# Side-chain requirements of a nanobody against a Rheinheimera DUF3630 protein

The starting design is a 118-residue nanobody that lies across the strands and adjoining loops of a DUF3630 domain-containing protein from unclassified Rheinheimera. All structures and effects on binding described here are computed, and none has been tested experimentally.

Target sequence: MPMLVCFTEGQLLLQPSQPLPDPELLLPFFKNYLQNMPQLSQLQAEQGLDWLQIRFYFCNAVFALHYEHYSDSCWVEADNTTGAVLLSDLASLLQSNSALS

Starting nanobody: QVQLVETGGGLVQPGGSLKLSCAASGSTSNIYLMGWYRQAPGKQRELVATMNSDGRIYSEDSVKGRFTISRDNAKNTVYLQMNSLKPEDTAVYYCNARLRGVFIKEYWGQGTQVTVSS

Folding the sequences together gives this model.
């Protein structure tokens, strides 16, 4: 599934080009999407009533992918300023892995 | 650590109105979203309305046009104005707050009962 990735206000906004799977399949879907990128590691998932979060490492910095069910909003944030300067590189990775799907 | 206290619940006739309040205290500077959920007897807790720190609002379809979320940033307080109340709105209403970070944290209030009955 292709993902549009936009940098805004210090975060990456992700917009799928097609409808996401049903809510019970969203966590497996996002985990699989990230697991297909060997540059990412140590995926840790959590979820609440209407949100999920997957933390991961990229280039020795910590990031999290967030999804909110009620708004269909998906974004990535960095833990700190070291991670923040890597957001453009991470965006390229996320977008290139969604190409040609 | 964040504490949330709900007030304003009560018994009201169909078509009536109530205004709920949720005051947040403690380490509130990282709150990015506050909202209202409800739980009717025998049902799962469900989203009613949220407001993020930028003022963006989401409301569930079943309450759009009847319920309005608002806030007072000076007091870290969000409100839920509930108009045109129906028996189906009967539930315990919970305040929720979510904090920024790659280690997301959320906090819940104890809830306030809303009963809509003739």
């Amino acid at each position: 599934m292709p993902m549009l990735v936009c940098f805004t206000e210090g975060q990456l906004l992700l917009q799928p080009s097609q409808p996401l799977p049903d809510p019970e399949l969203l966590l497996p879907f996002f985990k699989n999407y990230l697991q297909n990128m060997p540059q990412l590691s140590q995926l840790q998932a959590e979820q609440g009533l209407d949100w999920l979060q997957i933390r991961f490492y990229f280039c020795n910095a910590v990031f999290a992918l967030h999804y909110e069910h009620y708004s269909d909003s998906c974004w990535v944030e960095a833990d700190n300023t070291t991670g923040a300067v890597l957001l453009s590189d991470l965006a390229s990775l996320l977008q290139s892995n969604s190409a040609l799907s | 650590q964040v504490q949330l206290v709900e007030t304003g619940g009560g018994l009201v006739q169909p078509g009536g109105s109530l205004k709920l309040s949720c005051a947040a205290s403690g380490s509130t500077s990282n709150i990015y979203l506050m909202g209202w959920y409800r739980q009717a007897p025998g049902k799962q807790r469900e989203l009613v309305a949220t407001m993020n720190s930028d003022g963006r609002i989401y409301s569930e379809d079943s309450v759009k046009g009847r319920f309005t979320i608002s806030r007072d940033n000076a007091k870290n307080t969000v409100y839920l104005q509930m108009n045109s109340l129906k028996p189906e709105d009967t539930a315990v209403y919970y305040c929720n707050a979510r904090l920024r970070g790659v280690f997301i944290k959320e906090y819940w209030g104890q809830g306030t009962q809303v009963t809509v009955s003739s």

Numbering is sequential along each chain rather than by an antibody scheme. The binder's CDR3 makes most of the contacts: R98 forms salt bridges with target D50 and E68, while V102 hydrogen-bonds through its backbone to target Q53 and R55 and nestles against a patch around A64. Binder Y32, in CDR1, hydrogen-bonds to target E68, and binder Y58, in CDR2, rests on target Y70. Framework residues cover target L49, D50 and Y70.

## Round 1. Positions 33, 98 and 101

Changing L to Q at position 33, R to I at 98 and G to S at 101 is predicted to impair binding severely. No reliable pose emerges. Isoleucine cannot reproduce the salt bridges to target D50 and E68, a plausible cause.

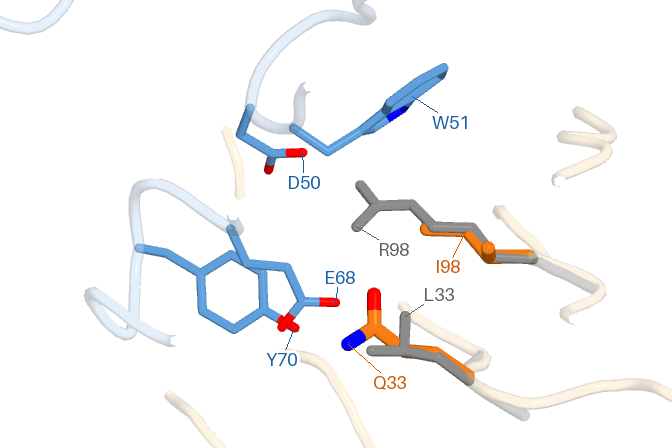
Replacements at 33 and 98 overlaid on the earlier pose, with old side chains gray, new ones orange, and target D50, W51, E68 and Y70 blue. Each close-up shows one of several predicted models, with close polar atoms joined by dashes; the text counts only contacts that most of the models share.

## Round 2. Positions 33, 98 and 102

With L to W at position 33, R to Y at 98 and V to W at 102, computed binding falls far below that of the start. The binder's placement is uncertain. Its charge at 98 is again missing, and tryptophan may overfill valine's site.

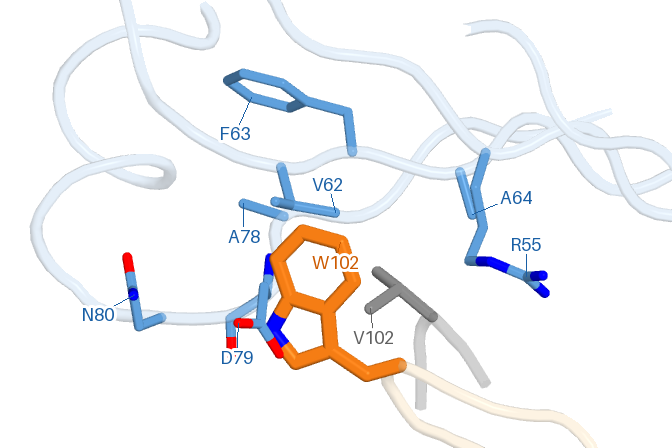
V to W at 102, overlaid on the earlier pose near target R55, A64 and D79.

## Round 3. Positions 33 and 105

The pair L to K at position 33 and K to R at 105 is predicted to be beneficial. Leucine only grazes target Y70, whereas lysine packs against it, hydrogen-bonds to it and forms a salt bridge with E68. Binder position 105, previously without a stable partner, now lies against target W51, Q53 and H66, although binder V102 loses its packing against target R55. Either replacement could be responsible, and both are carried forward in the best design so far.

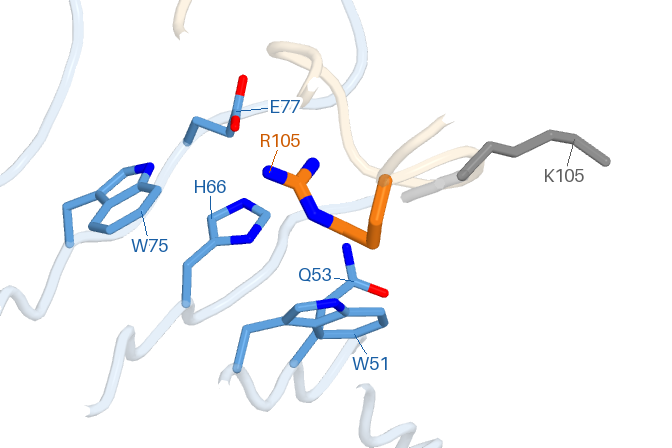
K to R at 105, with target W51, Q53 and H66.

## Round 4. Positions 33, 50 and 102

Against this new baseline, K to I at position 33, T to Q at 50 and V to A at 102 are expected to hurt greatly. The complex cannot be modeled reliably. Isoleucine lacks the charge that pairs with target E68, and alanine probably underfills the patch around target A64.

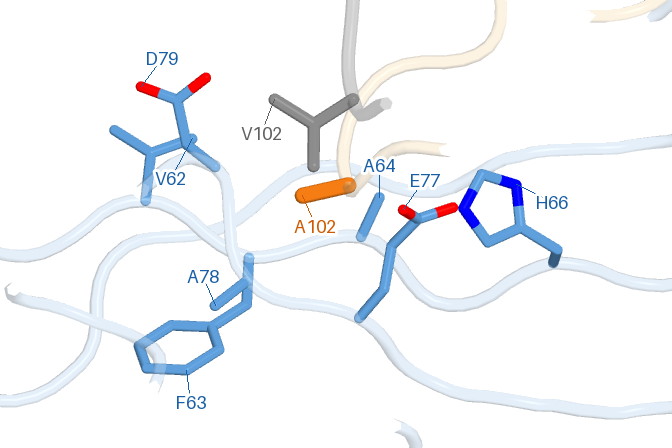
V to A at 102, overlaid on the earlier pose near target F63, A64 and E77.

## Round 5. Positions 58 and 100

A variant with Y to S at position 58 and R to P at 100 is predicted to bind much more weakly. Serine merely brushes target Y70, which also loses its contacts with binder K33, suggesting that Y70 needs a substantial neighbor. Binder position 100 remains peripheral, though proline could constrain CDR3.

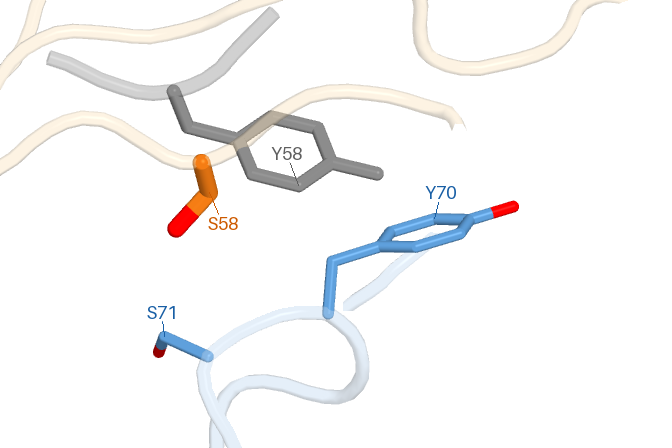
Y to S at 58, beside target Y70 and S71.

## Round 6. Positions 50, 101 and 105

Computed binding goes down sharply with T to V at position 50, G to D at 101 and R to T at 105. Valine gains packing against target Y70, and aspartate adds a backbone hydrogen bond to target Q53. However, threonine keeps only target W51 among arginine's partners, and binder R98 loses its salt bridge to target D50. These losses apparently dominate.

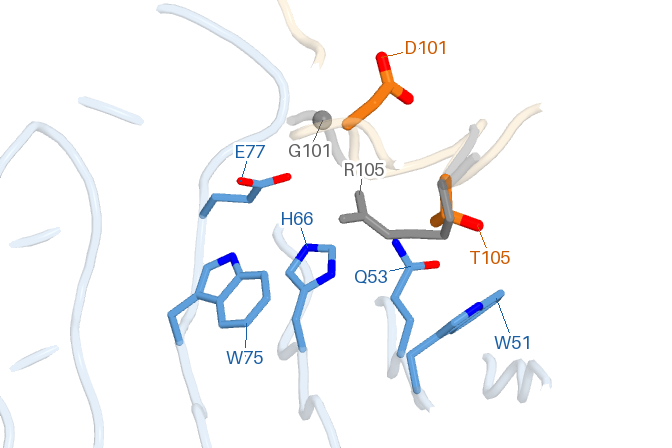
G to D at 101 and R to T at 105, with target W51, Q53, H66 and E77.

## Round 7. Positions 102 and 103

Together, V to L at position 102 and F to H at 103 are predicted to be deleterious. Leucine extends its packing to target R55 and V62, but histidine largely gives up phenylalanine's contacts with target R55 and D79. Binder R105 also leaves target Q53 and H66. Leucine's broader reach seems insufficient to compensate.

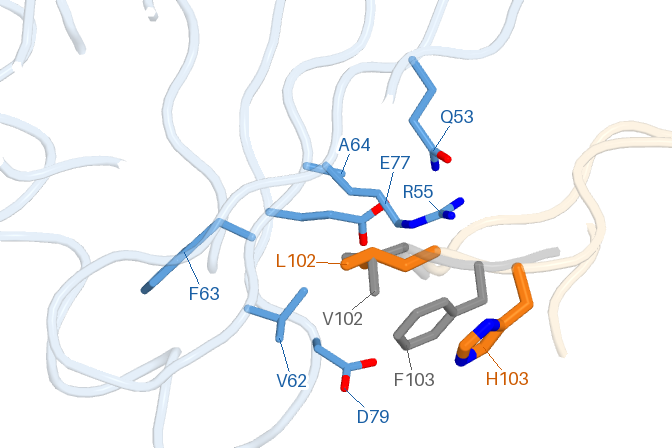
V to L at 102 and F to H at 103, with target R55, V62 and D79.

## Round 8. Positions 32, 58 and 100

Combining Y to F at position 32, Y to F at 58 and R to P at 100 is predicted to impair binding greatly. Without a hydroxyl, binder F32 cannot hydrogen-bond to target E68, while binder F58 still packs against target Y70. Target D50 trades binder R98 for K33 as its partner. The altered polar network or the proline may be responsible.

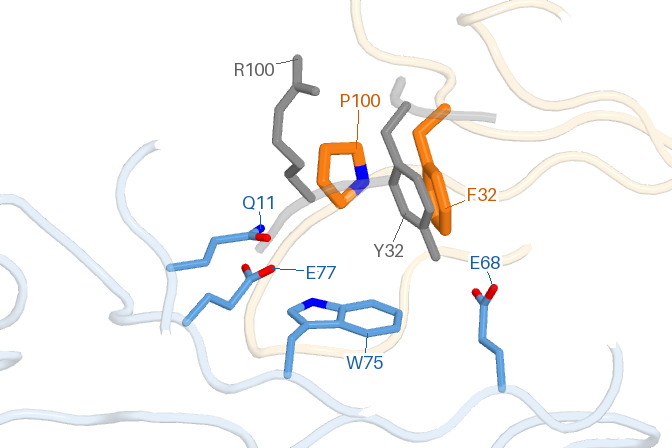
Y to F at 32 and R to P at 100, with target E68, W75 and E77.

## Round 9. Positions 32, 100 and 102

Much weaker binding is predicted for Y to F at position 32, R to K at 100 and V to T at 102. The ring at 32 stays against target W75, but the hydrogen bond to E68 again disappears. Lysine, like arginine, scarcely reaches target E77. Threonine loses valine's packing despite its similar shape, suggesting that this site prefers a nonpolar group.

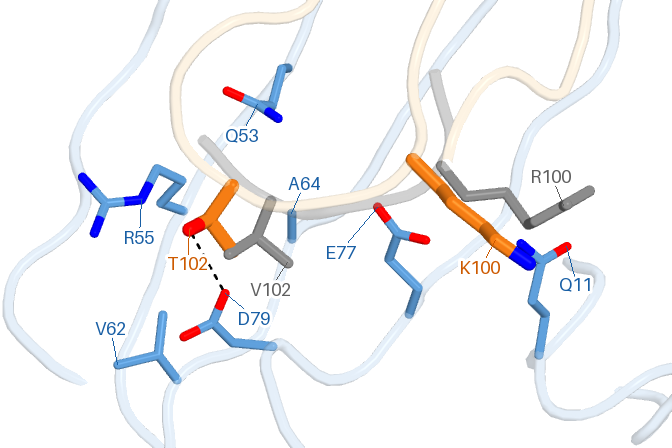
R to K at 100 and V to T at 102, with target R55, A64 and E77.

## Round 10. Positions 33 and 58

The replacements K to D at position 33 and Y to L at 58 are predicted to be strongly deleterious. No dependable pose is found. Aspartate would probably repel target E68, and leucine offers target Y70 no aromatic face.

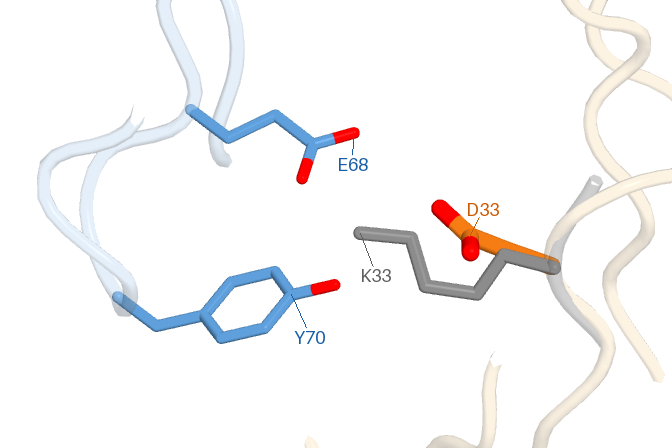
K to D at 33, overlaid on the earlier pose near target E68 and Y70.

## Round 11. Positions 32, 98 and 101

After Y to K at position 32, R to T at 98 and G to T at 101, computed binding drops steeply. The new contacts are uncertain, but removing binder Y32 and R98 likely dismantles much of the network around target D50 and E68.

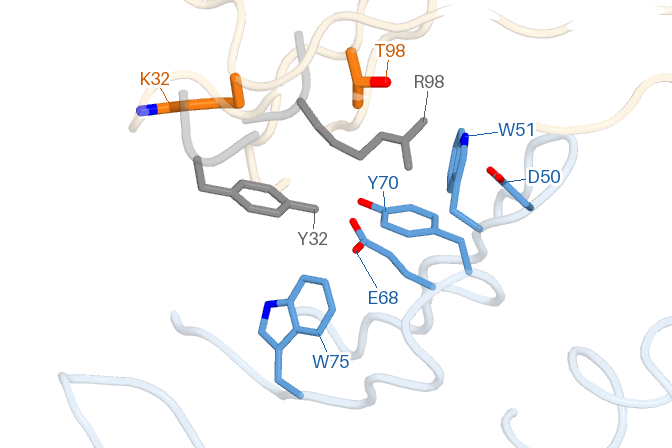
Y to K at 32 and R to T at 98, with target D50, E68 and W75.

## Round 12. Positions 28, 103 and 105

Introducing T to I at position 28, F to R at 103 and R to T at 105 is expected to hurt. Neither residue at 28 engages the target steadily. Binder R103 puts a positive charge beside target R55, probably exchanging packing for repulsion, and binder T105 loses arginine's contacts with target W51, Q53 and H66.

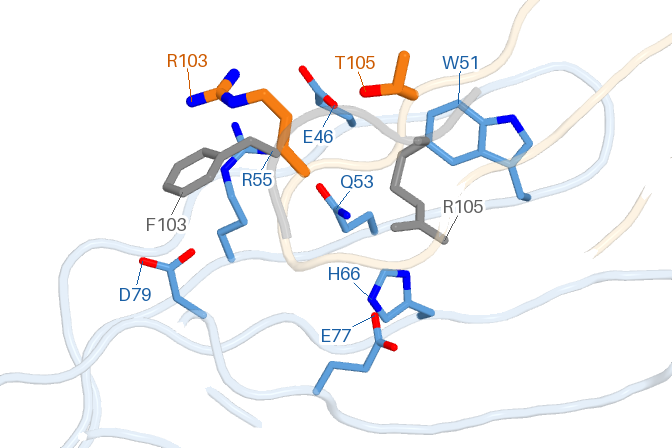
F to R at 103 and R to T at 105, with target W51, R55 and H66.

## Round 13. Positions 102 and 106

Binding is predicted to be far weaker with V to E at position 102 and E to F at 106. The binder has no well-defined placement. Glutamate at 102 would approach the acidic target residues E77 and D79, and phenylalanine cannot replace glutamate as a side-chain hydrogen-bond partner for target W51.

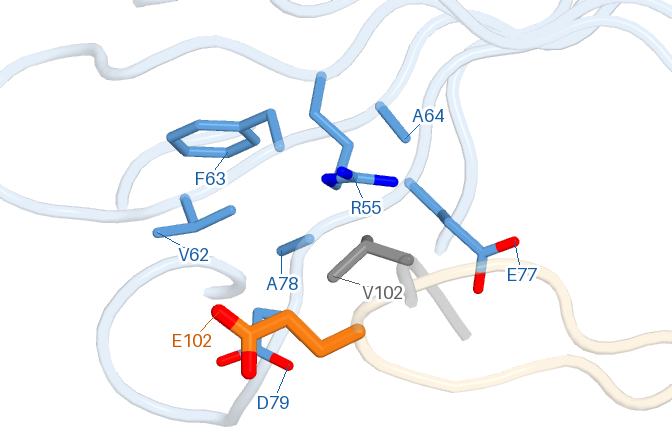
V to E at 102, overlaid on the earlier pose near target A64, E77 and D79.

## Round 14. Positions 29, 58 and 103

A variant with S to A at position 29, Y to F at 58 and F to W at 103 is predicted to bind more tightly. Tryptophan keeps the packing against target R55 and D79, reaches V62 and hydrogen-bonds to D79, while binder V102 regains its packing against target R55. Binder F58 still meets target Y70, and position 29 still makes no stable contact. The larger ring with its NH donor is thus the likeliest contributor, although no variant isolates it. All three replacements join the best design so far.

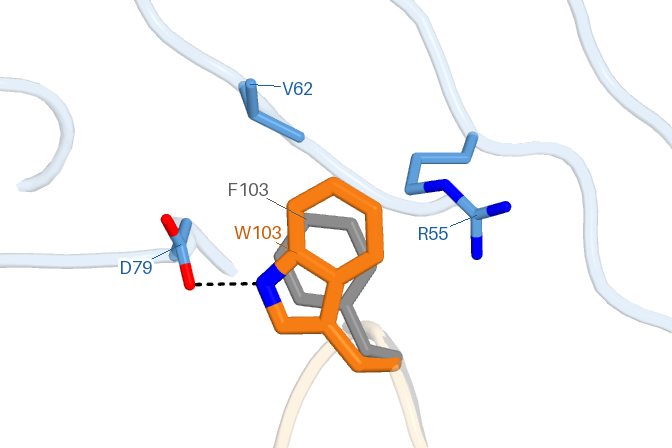
F to W at 103, with target R55, V62 and D79.

## Round 15. Positions 33 and 98

Relative to that design, K to R at position 33 and R to F at 98 are predicted to impair binding severely. Binder R33 bridges to both target D50 and E68, but binder F98 retains only its packing against target W51, and binder R105 loses a salt bridge to target E68. A charge at 33 apparently cannot stand in for one at 98.

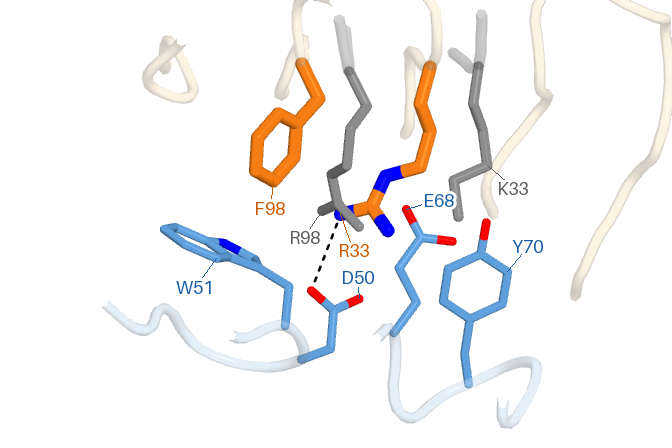
K to R at 33 and R to F at 98, with target D50, W51 and E68.

## Round 16. Positions 101 and 102

Changing G to R at position 101 and V to H at 102 sends computed binding sharply down. The pose shifts, both positions lose their backbone hydrogen bonds to the target, and histidine only skims target R55. Binder W103 also loses target R55, V62 and D79. This stretch of CDR3 probably lies too close to the target for such bulky side chains.

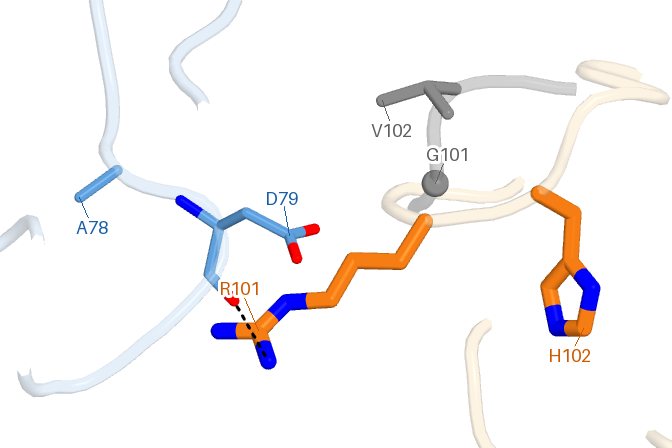
G to R at 101 and V to H at 102 near target A78 and D79, with the old binder overlaid on the new pose.

## The resulting design and what the target favors

The overall best design comes from round 14 and is predicted to bind far more tightly than the start, with a confidently modeled interface. It carries A29, K33, F58, W103 and R105.

Final nanobody: QVQLVETGGGLVQPGGSLKLSCAASGSTANIYKMGWYRQAPGKQRELVATMNSDGRIFSEDSVKGRFTISRDNAKNTVYLQMNSLKPEDTAVYYCNARLRGVWIREYWGQGTQVTVSS

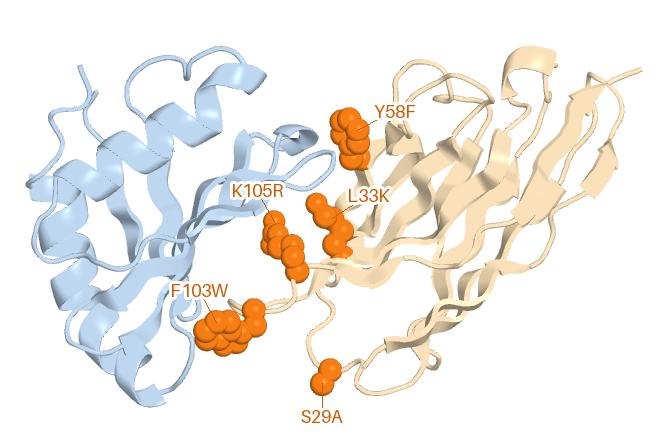
The final complex, with the target pale blue, the binder pale orange and side chains that differ from the start as orange spheres.

Because every round combines replacements, individual preferences remain inferences. The predictions favor a positive, hydrogen-bonding cluster around target E68, supplied by binder Y32, K33, R98 and R105, with R98 also pairing with target D50. Along the target strands they favor a close-fitting CDR3: glycine at 101, compact nonpolar valine at 102 and tryptophan at 103. Target Y70 is suited by an aromatic ring at binder position 58, whose hydroxyl appears dispensable. Binder E106 holds target W51, and framework Y37 and R45 cover target L49.

The predictions argue against removing binder R98 or the Y32 hydroxyl, shortening R105, enlarging G101 or altering the size or polarity of V102. They also disfavor like charges across the interface, whether acids at binder positions 33 and 102 or arginine at 103.